Scientist: The target is the DUF6894 domain-containing protein from Methylobacterium: MALYFFEVADPEFSIRDFDGTECTDGNAALEEALRTLCEVAADQPEKYNGRPLRIDVLDDSQRNVFSCEIQLTTTVHALNRLRSAA

The starting minibinder is: MHIGELVKVKAPLPTGRPIALIEKEKGGKSWTIRVFLMKDKSGNPYVRIIYEERSKSSRTIEVYEAAVDPEVTKRELFRELVVLVLRNFLPQ

In silico complex, binder last:
């Protein structure tokens, strides 16, 4: 078990985690960060469609051990319906 | 979700250390959100959230509280707080 801190950011905001979370190891902390990114994006998909959201995982020495990011993308195709002979 | 509904309250601003600090700046406005983990007299956990919005001409401070399921883990609490804050307090 070790203490990890999660710092969340997009281009306009930051969230600093002052309390931290005990995780089995760095891989467990990374899994938690990825789950958080997915849940935020699922909660607000229009907001995060094209807007990146990043989490930096810090260890107890405040070293950045993982960084992960989610960014949804959408291509909108301009479709003109061809009119059939009526 | 282990965090209950947010309720706007009239409560003193806490002076201790928050568990999370959210900051945003855009278009001459700034937002600061501080989250505190609290316990009531019976030992039941809740969060108190201090929302502050500031511009050249105005400053707004609002206080919110929500009950927290005592069985929540720290992992669940952090994740749910991030979702909650981004949903309720940060404009596009």
């Amino acid at each position: 078990m070790a203490l990890y801190f999660f710092e969340v950011a997009d281009p306009e905001f930051s969230i600093r985690d002052f309390d931290g979370t005990e995780c089995t190891d760095g891989n467990a902390a990374l899994e938690e960060a990825l789950r958080t990114l997915c849940e935020v994006a699922a909660d607000q998909p229009e907001k995060y469609n094209g807007r990146p959201l990043r989490i930096d995982v810090l260890d107890d020495s405040q070293r950045n051990v993982f960084s992960c990011e989610i960014q949804l993308t959408t291509t909108v195709h301009a479709l003109n319906r061809l009119r059939s002979a009526a | 979700m282990h965090i209950g509904e947010l309720v706007k309250v009239k409560a003193p601003l806490p002076t201790g250390r928050p568990i999370a600090l959210i900051e945003k700046e855009k278009g001459g406005k700034s937002w600061t959100i501080r989250v505190f983990l609290m316990k009531d007299k019976s030992g039941n956990p809740y969060v108190r959230i201090i929302y502050e919005e500031r511009s050249k001409s105005s400053r707004t401070i609002e206080v919110y509280e929500a009950a927290v399921d005592p069985e929540v883990t720290k992992r669940e609490l952090f994740r749910e707080l991030v979702v909650l804050v981004l949903r309720n307090f940060l404009p596009q």

Colleague: All structures and binding changes here are computed by a model that scores predicted interfaces, not measured.

Scientist: What do the binder substitutions K24H and K74S do together?

Colleague: The lysines form salt bridges with target E12 and D19, respectively. This variant is inferior by the score to the starting design, our template. H24 still meets target E12 and F13, and S74 grazes the surface, but both bridges disappear, which probably explains the loss.

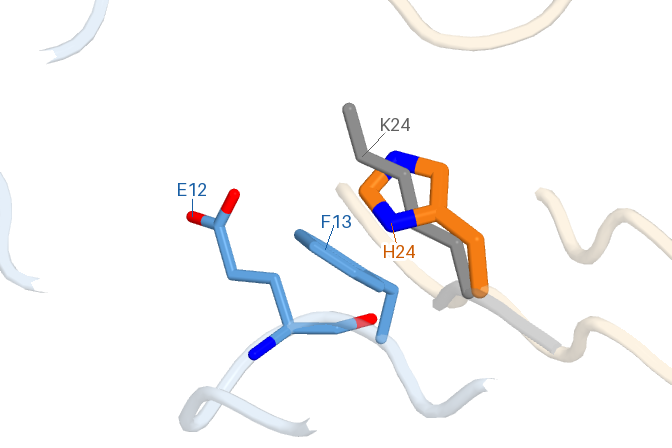
K24H beside target E12 and F13, with the old side chain gray, the new one orange and target residues blue. These views use one predicted model apiece and draw its polar contacts as dashes; only those that persist from model to model count as bonds in the text.

Scientist: And L21G with E23H?

Colleague: These strand residues make backbone hydrogen bonds with target R16 and S14, and L21 rests against target F18. The score rates the pair inferior. Both bonds persist, but the F18 contact goes, as does binder K74's salt bridge. Either substitution could be responsible.

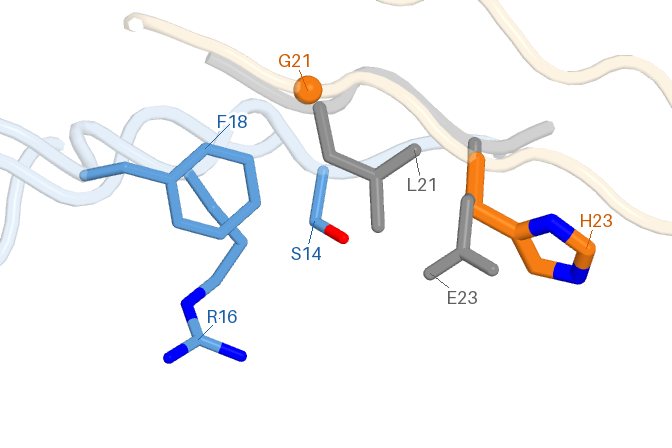
L21G and E23H with target S14, R16 and F18.

Scientist: What about L21S with R87M?

Colleague: L21 covers target F18, while R87, on the binder's helix, forms a salt bridge with target D43. This variant is far inferior. Both replacements still touch those partners, but the bridge is gone and several helix contacts lapse. Poorer packing on both strand and helix may add up.

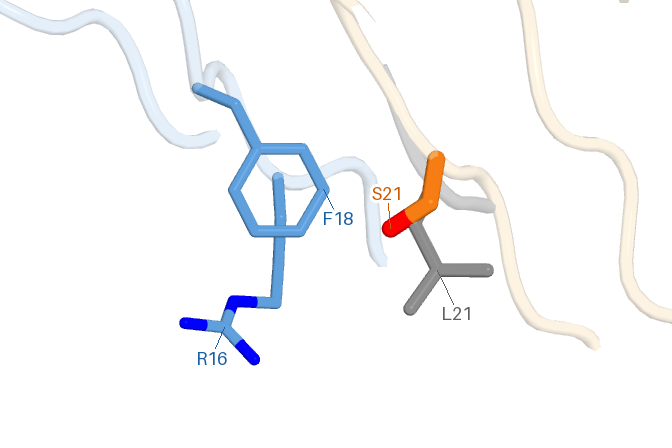
L21S beside target R16 and F18.

Scientist: How does E23H fare alone?

Colleague: E23 pairs with target S14 through the backbone. By the score, histidine is inferior. The pairing survives, while binder V82 loses target I15; the local contacts offer no clear explanation.

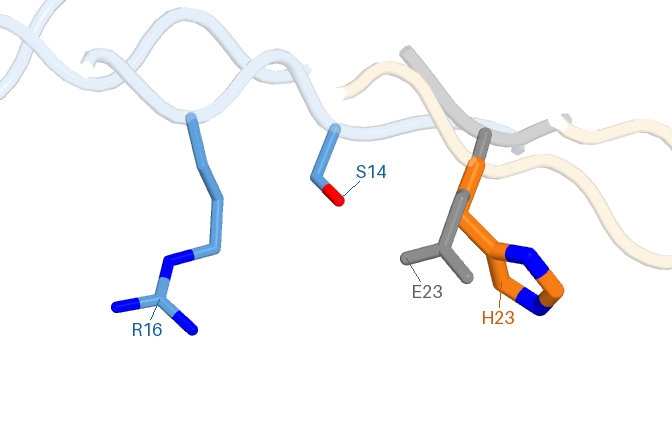
E23H near target S14 and R16.

Scientist: Does K24R change anything?

Colleague: K24 lies against target E12 and F13, with a salt bridge to E12. The score is essentially unchanged. Arginine keeps the positive charge and the same contacts, so it appears to do the same job.

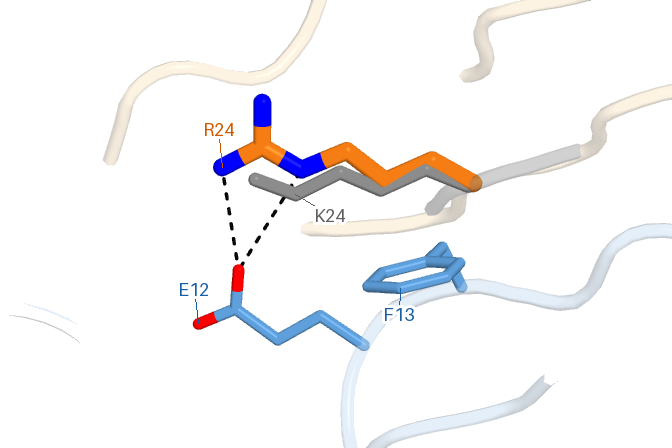
K24R with target E12 and F13.

Scientist: What happens with K26Y and V83H?

Colleague: K26 also bridges to target E12, and V83 nestles against E39, V40 and D43 on the target's helix. The combination is inferior. Tyrosine touches E12 without pairing charges, histidine loses D43, and backbone hydrogen bonds from binder L86 and L90 vanish. Lost charge, added bulk or both may be to blame.

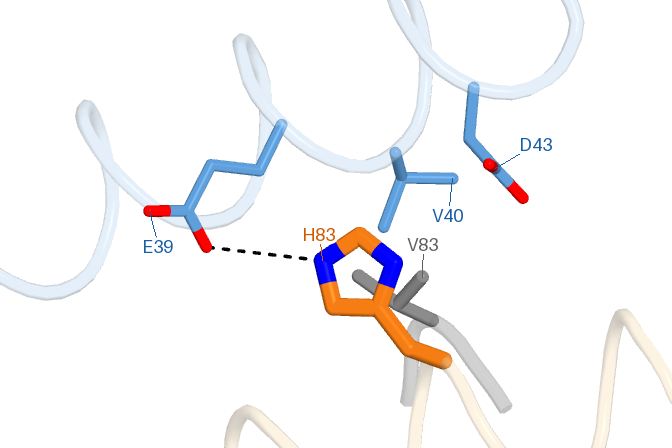
V83H facing target E39, V40 and D43.

Scientist: And E25L?

Colleague: E25 only brushes target E12. The variant scores level with the template. L25 makes a backbone hydrogen bond with E12, but such a bond needs no particular side chain, so leucine probably adds little.

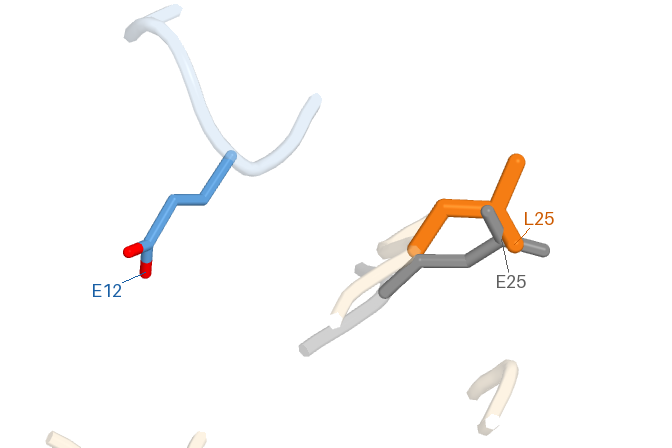
E25L beside target E12.

Scientist: How about R79Y?

Colleague: R79 forms salt bridges with target E32 and E39 and contacts T36 and the like-charged R35. Tyrosine is inferior by the score. It still touches T36 and E39, but the neutral ring cannot keep the bridges, which is the likely cost.

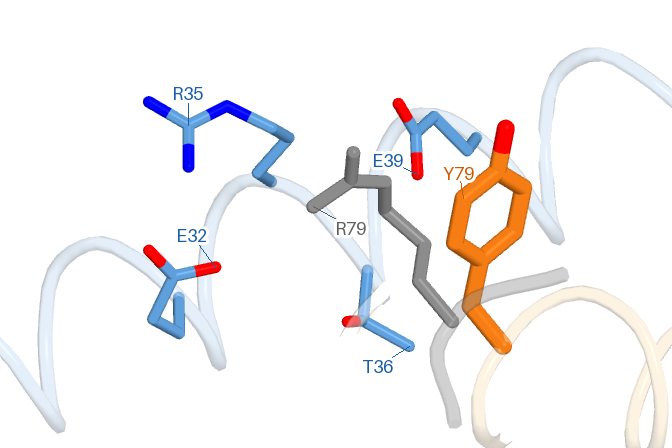
R79Y with target E32, R35, T36 and E39.

Scientist: And R75A, one helical turn away?

Colleague: R75 leans on target T21 and E32 without a steady salt bridge. This variant is superior by the score and becomes the template. Alanine keeps only the E32 contact. Perhaps it helps to remove a long, unpaired positive side chain near target R35, though the contacts don't establish that.

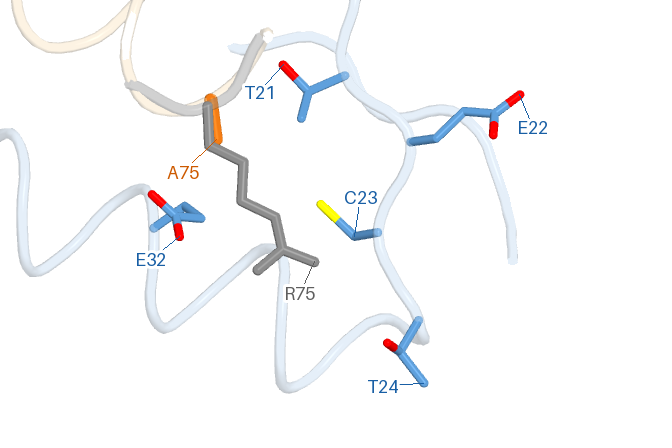
R75A near target T21, E22, C23, T24 and E32.

Scientist: What does R79A do on that template?

Colleague: R79 still bridges target E32 and E39. Alanine proves inferior, reaching only target T36. Since both a large and a small neutral replacement lose ground, arginine's charge probably matters here.

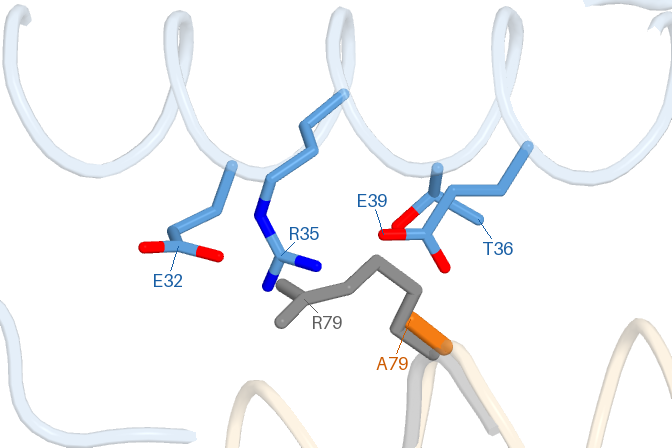
R79A with target E32, R35, T36 and E39.

Scientist: What about A20M with E23S?

Colleague: A20 skims target R16 and F18, and E23 pairs with target S14. The score stays about the same. Methionine reaches target I15, and serine preserves the backbone bond. Glutamate therefore seems dispensable at 23, unless methionine masks its loss.

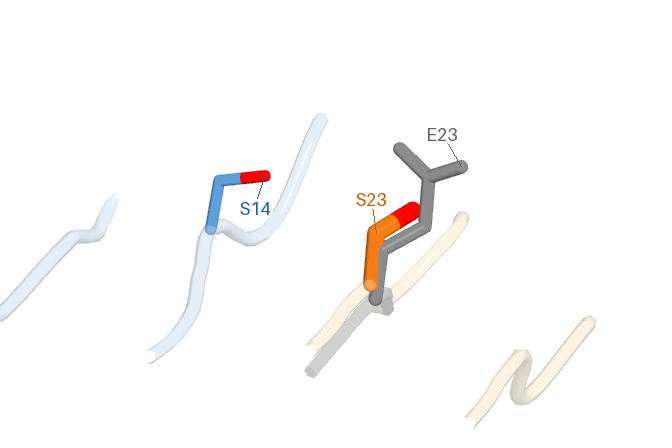
E23S beside target S14.

Scientist: How do L86I and P91N fare?

Colleague: L86 contacts target F13 and V40 and makes a backbone hydrogen bond to Q44; P91 hardly reaches target Q44 and K47. The pair is superior and joins R75A in the template. I86 loses that bond but adds target Y48 to its packing, while N91 hydrogen-bonds to Q44 and K47. Better hydrophobic fit and the new polar amide could each contribute, but their shares can't be separated.

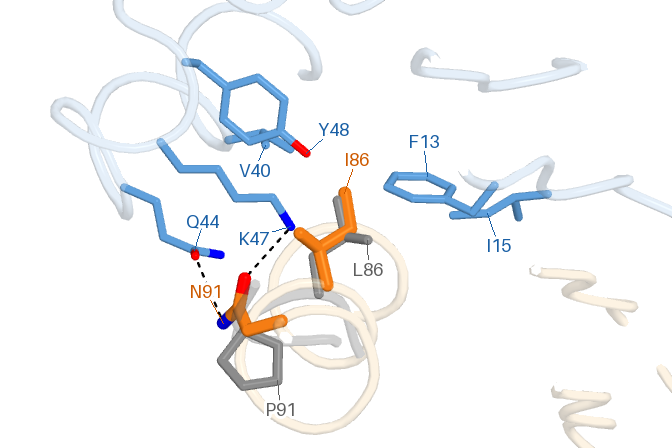
L86I and P91N among target F13, I15, V40, Q44, K47 and Y48.

Scientist: And L21H with E25Y?

Colleague: L21 pairs with target R16 and covers F18, and in this template E25 already bonds to target E12's backbone. The variant scores comparably. All those contacts remain, suggesting histidine's ring can stand in for leucine against F18.

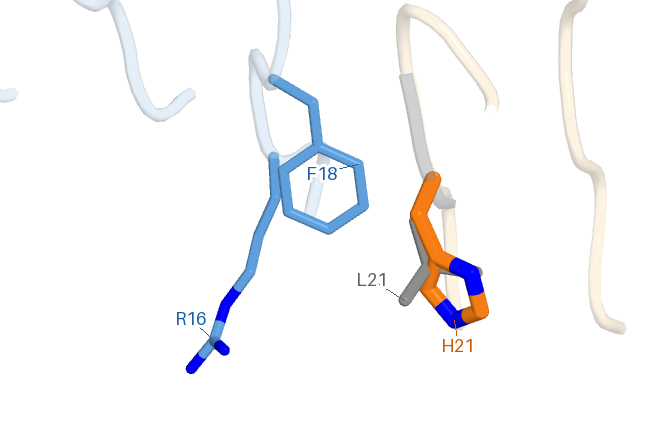
L21H with target R16 and F18.

Scientist: What does R87S do?

Colleague: R87 supplies the salt bridge to target D43. The score shows no real difference, although serine scarcely meets target D43 and Q44. That bridge apparently contributes little, so its loss alone is unlikely to explain the earlier L21S and R87M result.

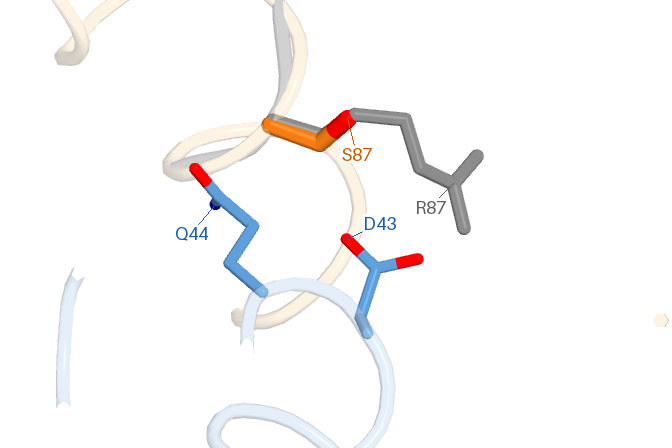
R87S near target D43 and Q44.

Scientist: How about L13I with I22V?

Colleague: Binder L13 sits in a loop without lasting target contact, while I22 touches target I15. This is roughly a tie with the template. The loop residue stays disengaged, and valine, also branched and hydrophobic, seems sufficient to hold I15.

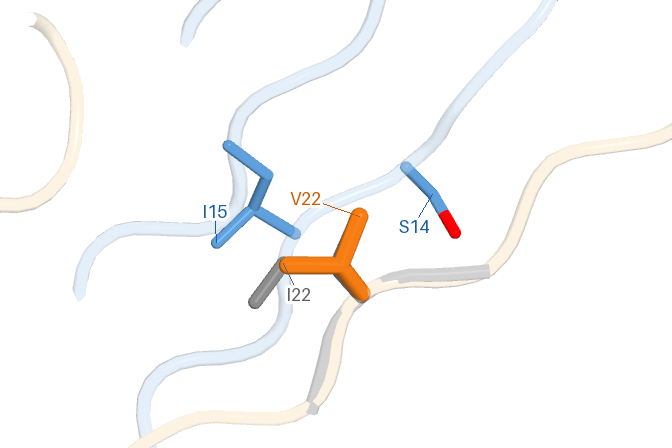
I22V beside target S14 and I15.

Scientist: And L13I alone?

Colleague: That leucine lies outside the interface. The score again holds steady, presumably because isoleucine doesn't engage the target either.

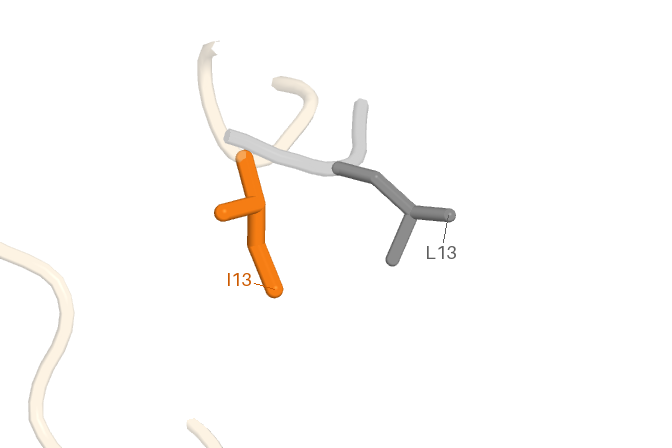
L13I, with no target residue close enough to draw.

Scientist: What happens with K24M and I86W?

Colleague: K24 bridges to target E12, and I86 fits against target F13, V40 and Y48. By the score, this variant is far inferior. Methionine keeps its packing but loses the bridge. Tryptophan spreads onto target Q44 and K47, while binder N91 loses its bond to K47 and binder V82 loses target V8. Crowding may compound the lost charge, though neither substitution is isolated.

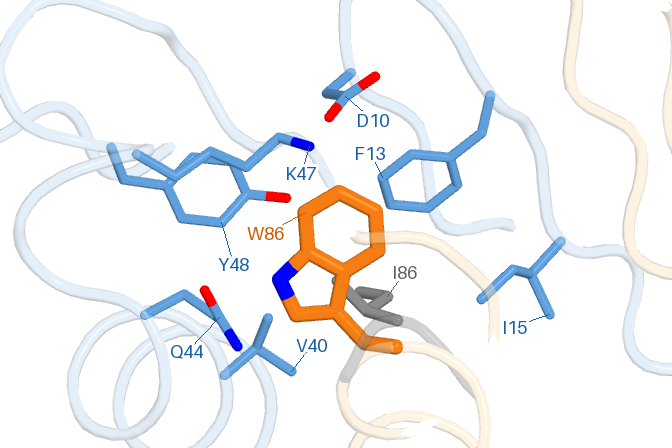
I86W among target F13, V40, Q44, K47, Y48 and their neighbors.

Scientist: Which design ranks highest overall?

Colleague: The template carrying R75A, L86I and P91N is far superior to the start by the score, and its interface is confidently predicted: MHIGELVKVKAPLPTGRPIALIEKEKGGKSWTIRVFLMKDKSGNPYVRIIYEERSKSSRTIEVYEAAVDPEVTKAELFRELVVLVIRNFLNQ

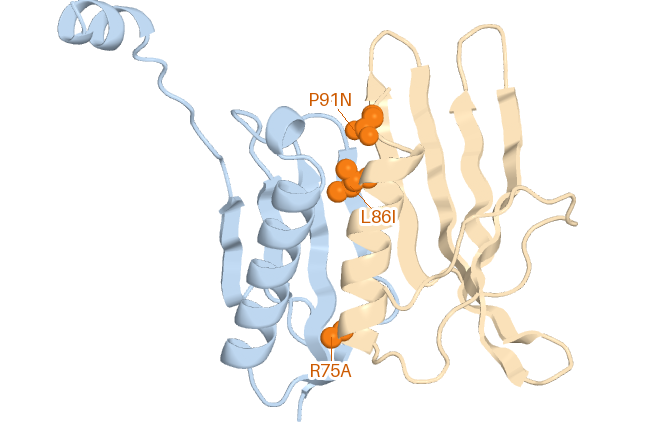
The final complex, with the target pale blue, the binder pale orange and side chains that differ from the start as orange spheres.

Scientist: So what does this target want from a binder?

Colleague: The predictions favor a strand, binder residues 19 to 25, paired backbone to backbone along target E12 to D19. Beside it, a helix lays hydrophobic F78, V82, V83 and I86 over target F6, V8, F13, I15, V40 and Y48.

Around that core, they favor arginine at binder 79 for target E32 and E39, and lysine or arginine at 24 for target E12. Binder K26 and K74 seem worth keeping, though that evidence comes from paired substitutions. Alanine is preferred to arginine at 75, leucine or histidine suits 21, and isoleucine at 86 works alongside asparagine at 91, which bonds to target Q44 and K47. Binder positions 13, 22, 25 and 87 allow some variation.

For predicted binding, avoid neutralizing 79 or placing histidine at 23. Less certainly, avoid very small residues at 21, loss of charge at 24, and bulky rings at 83 or 86.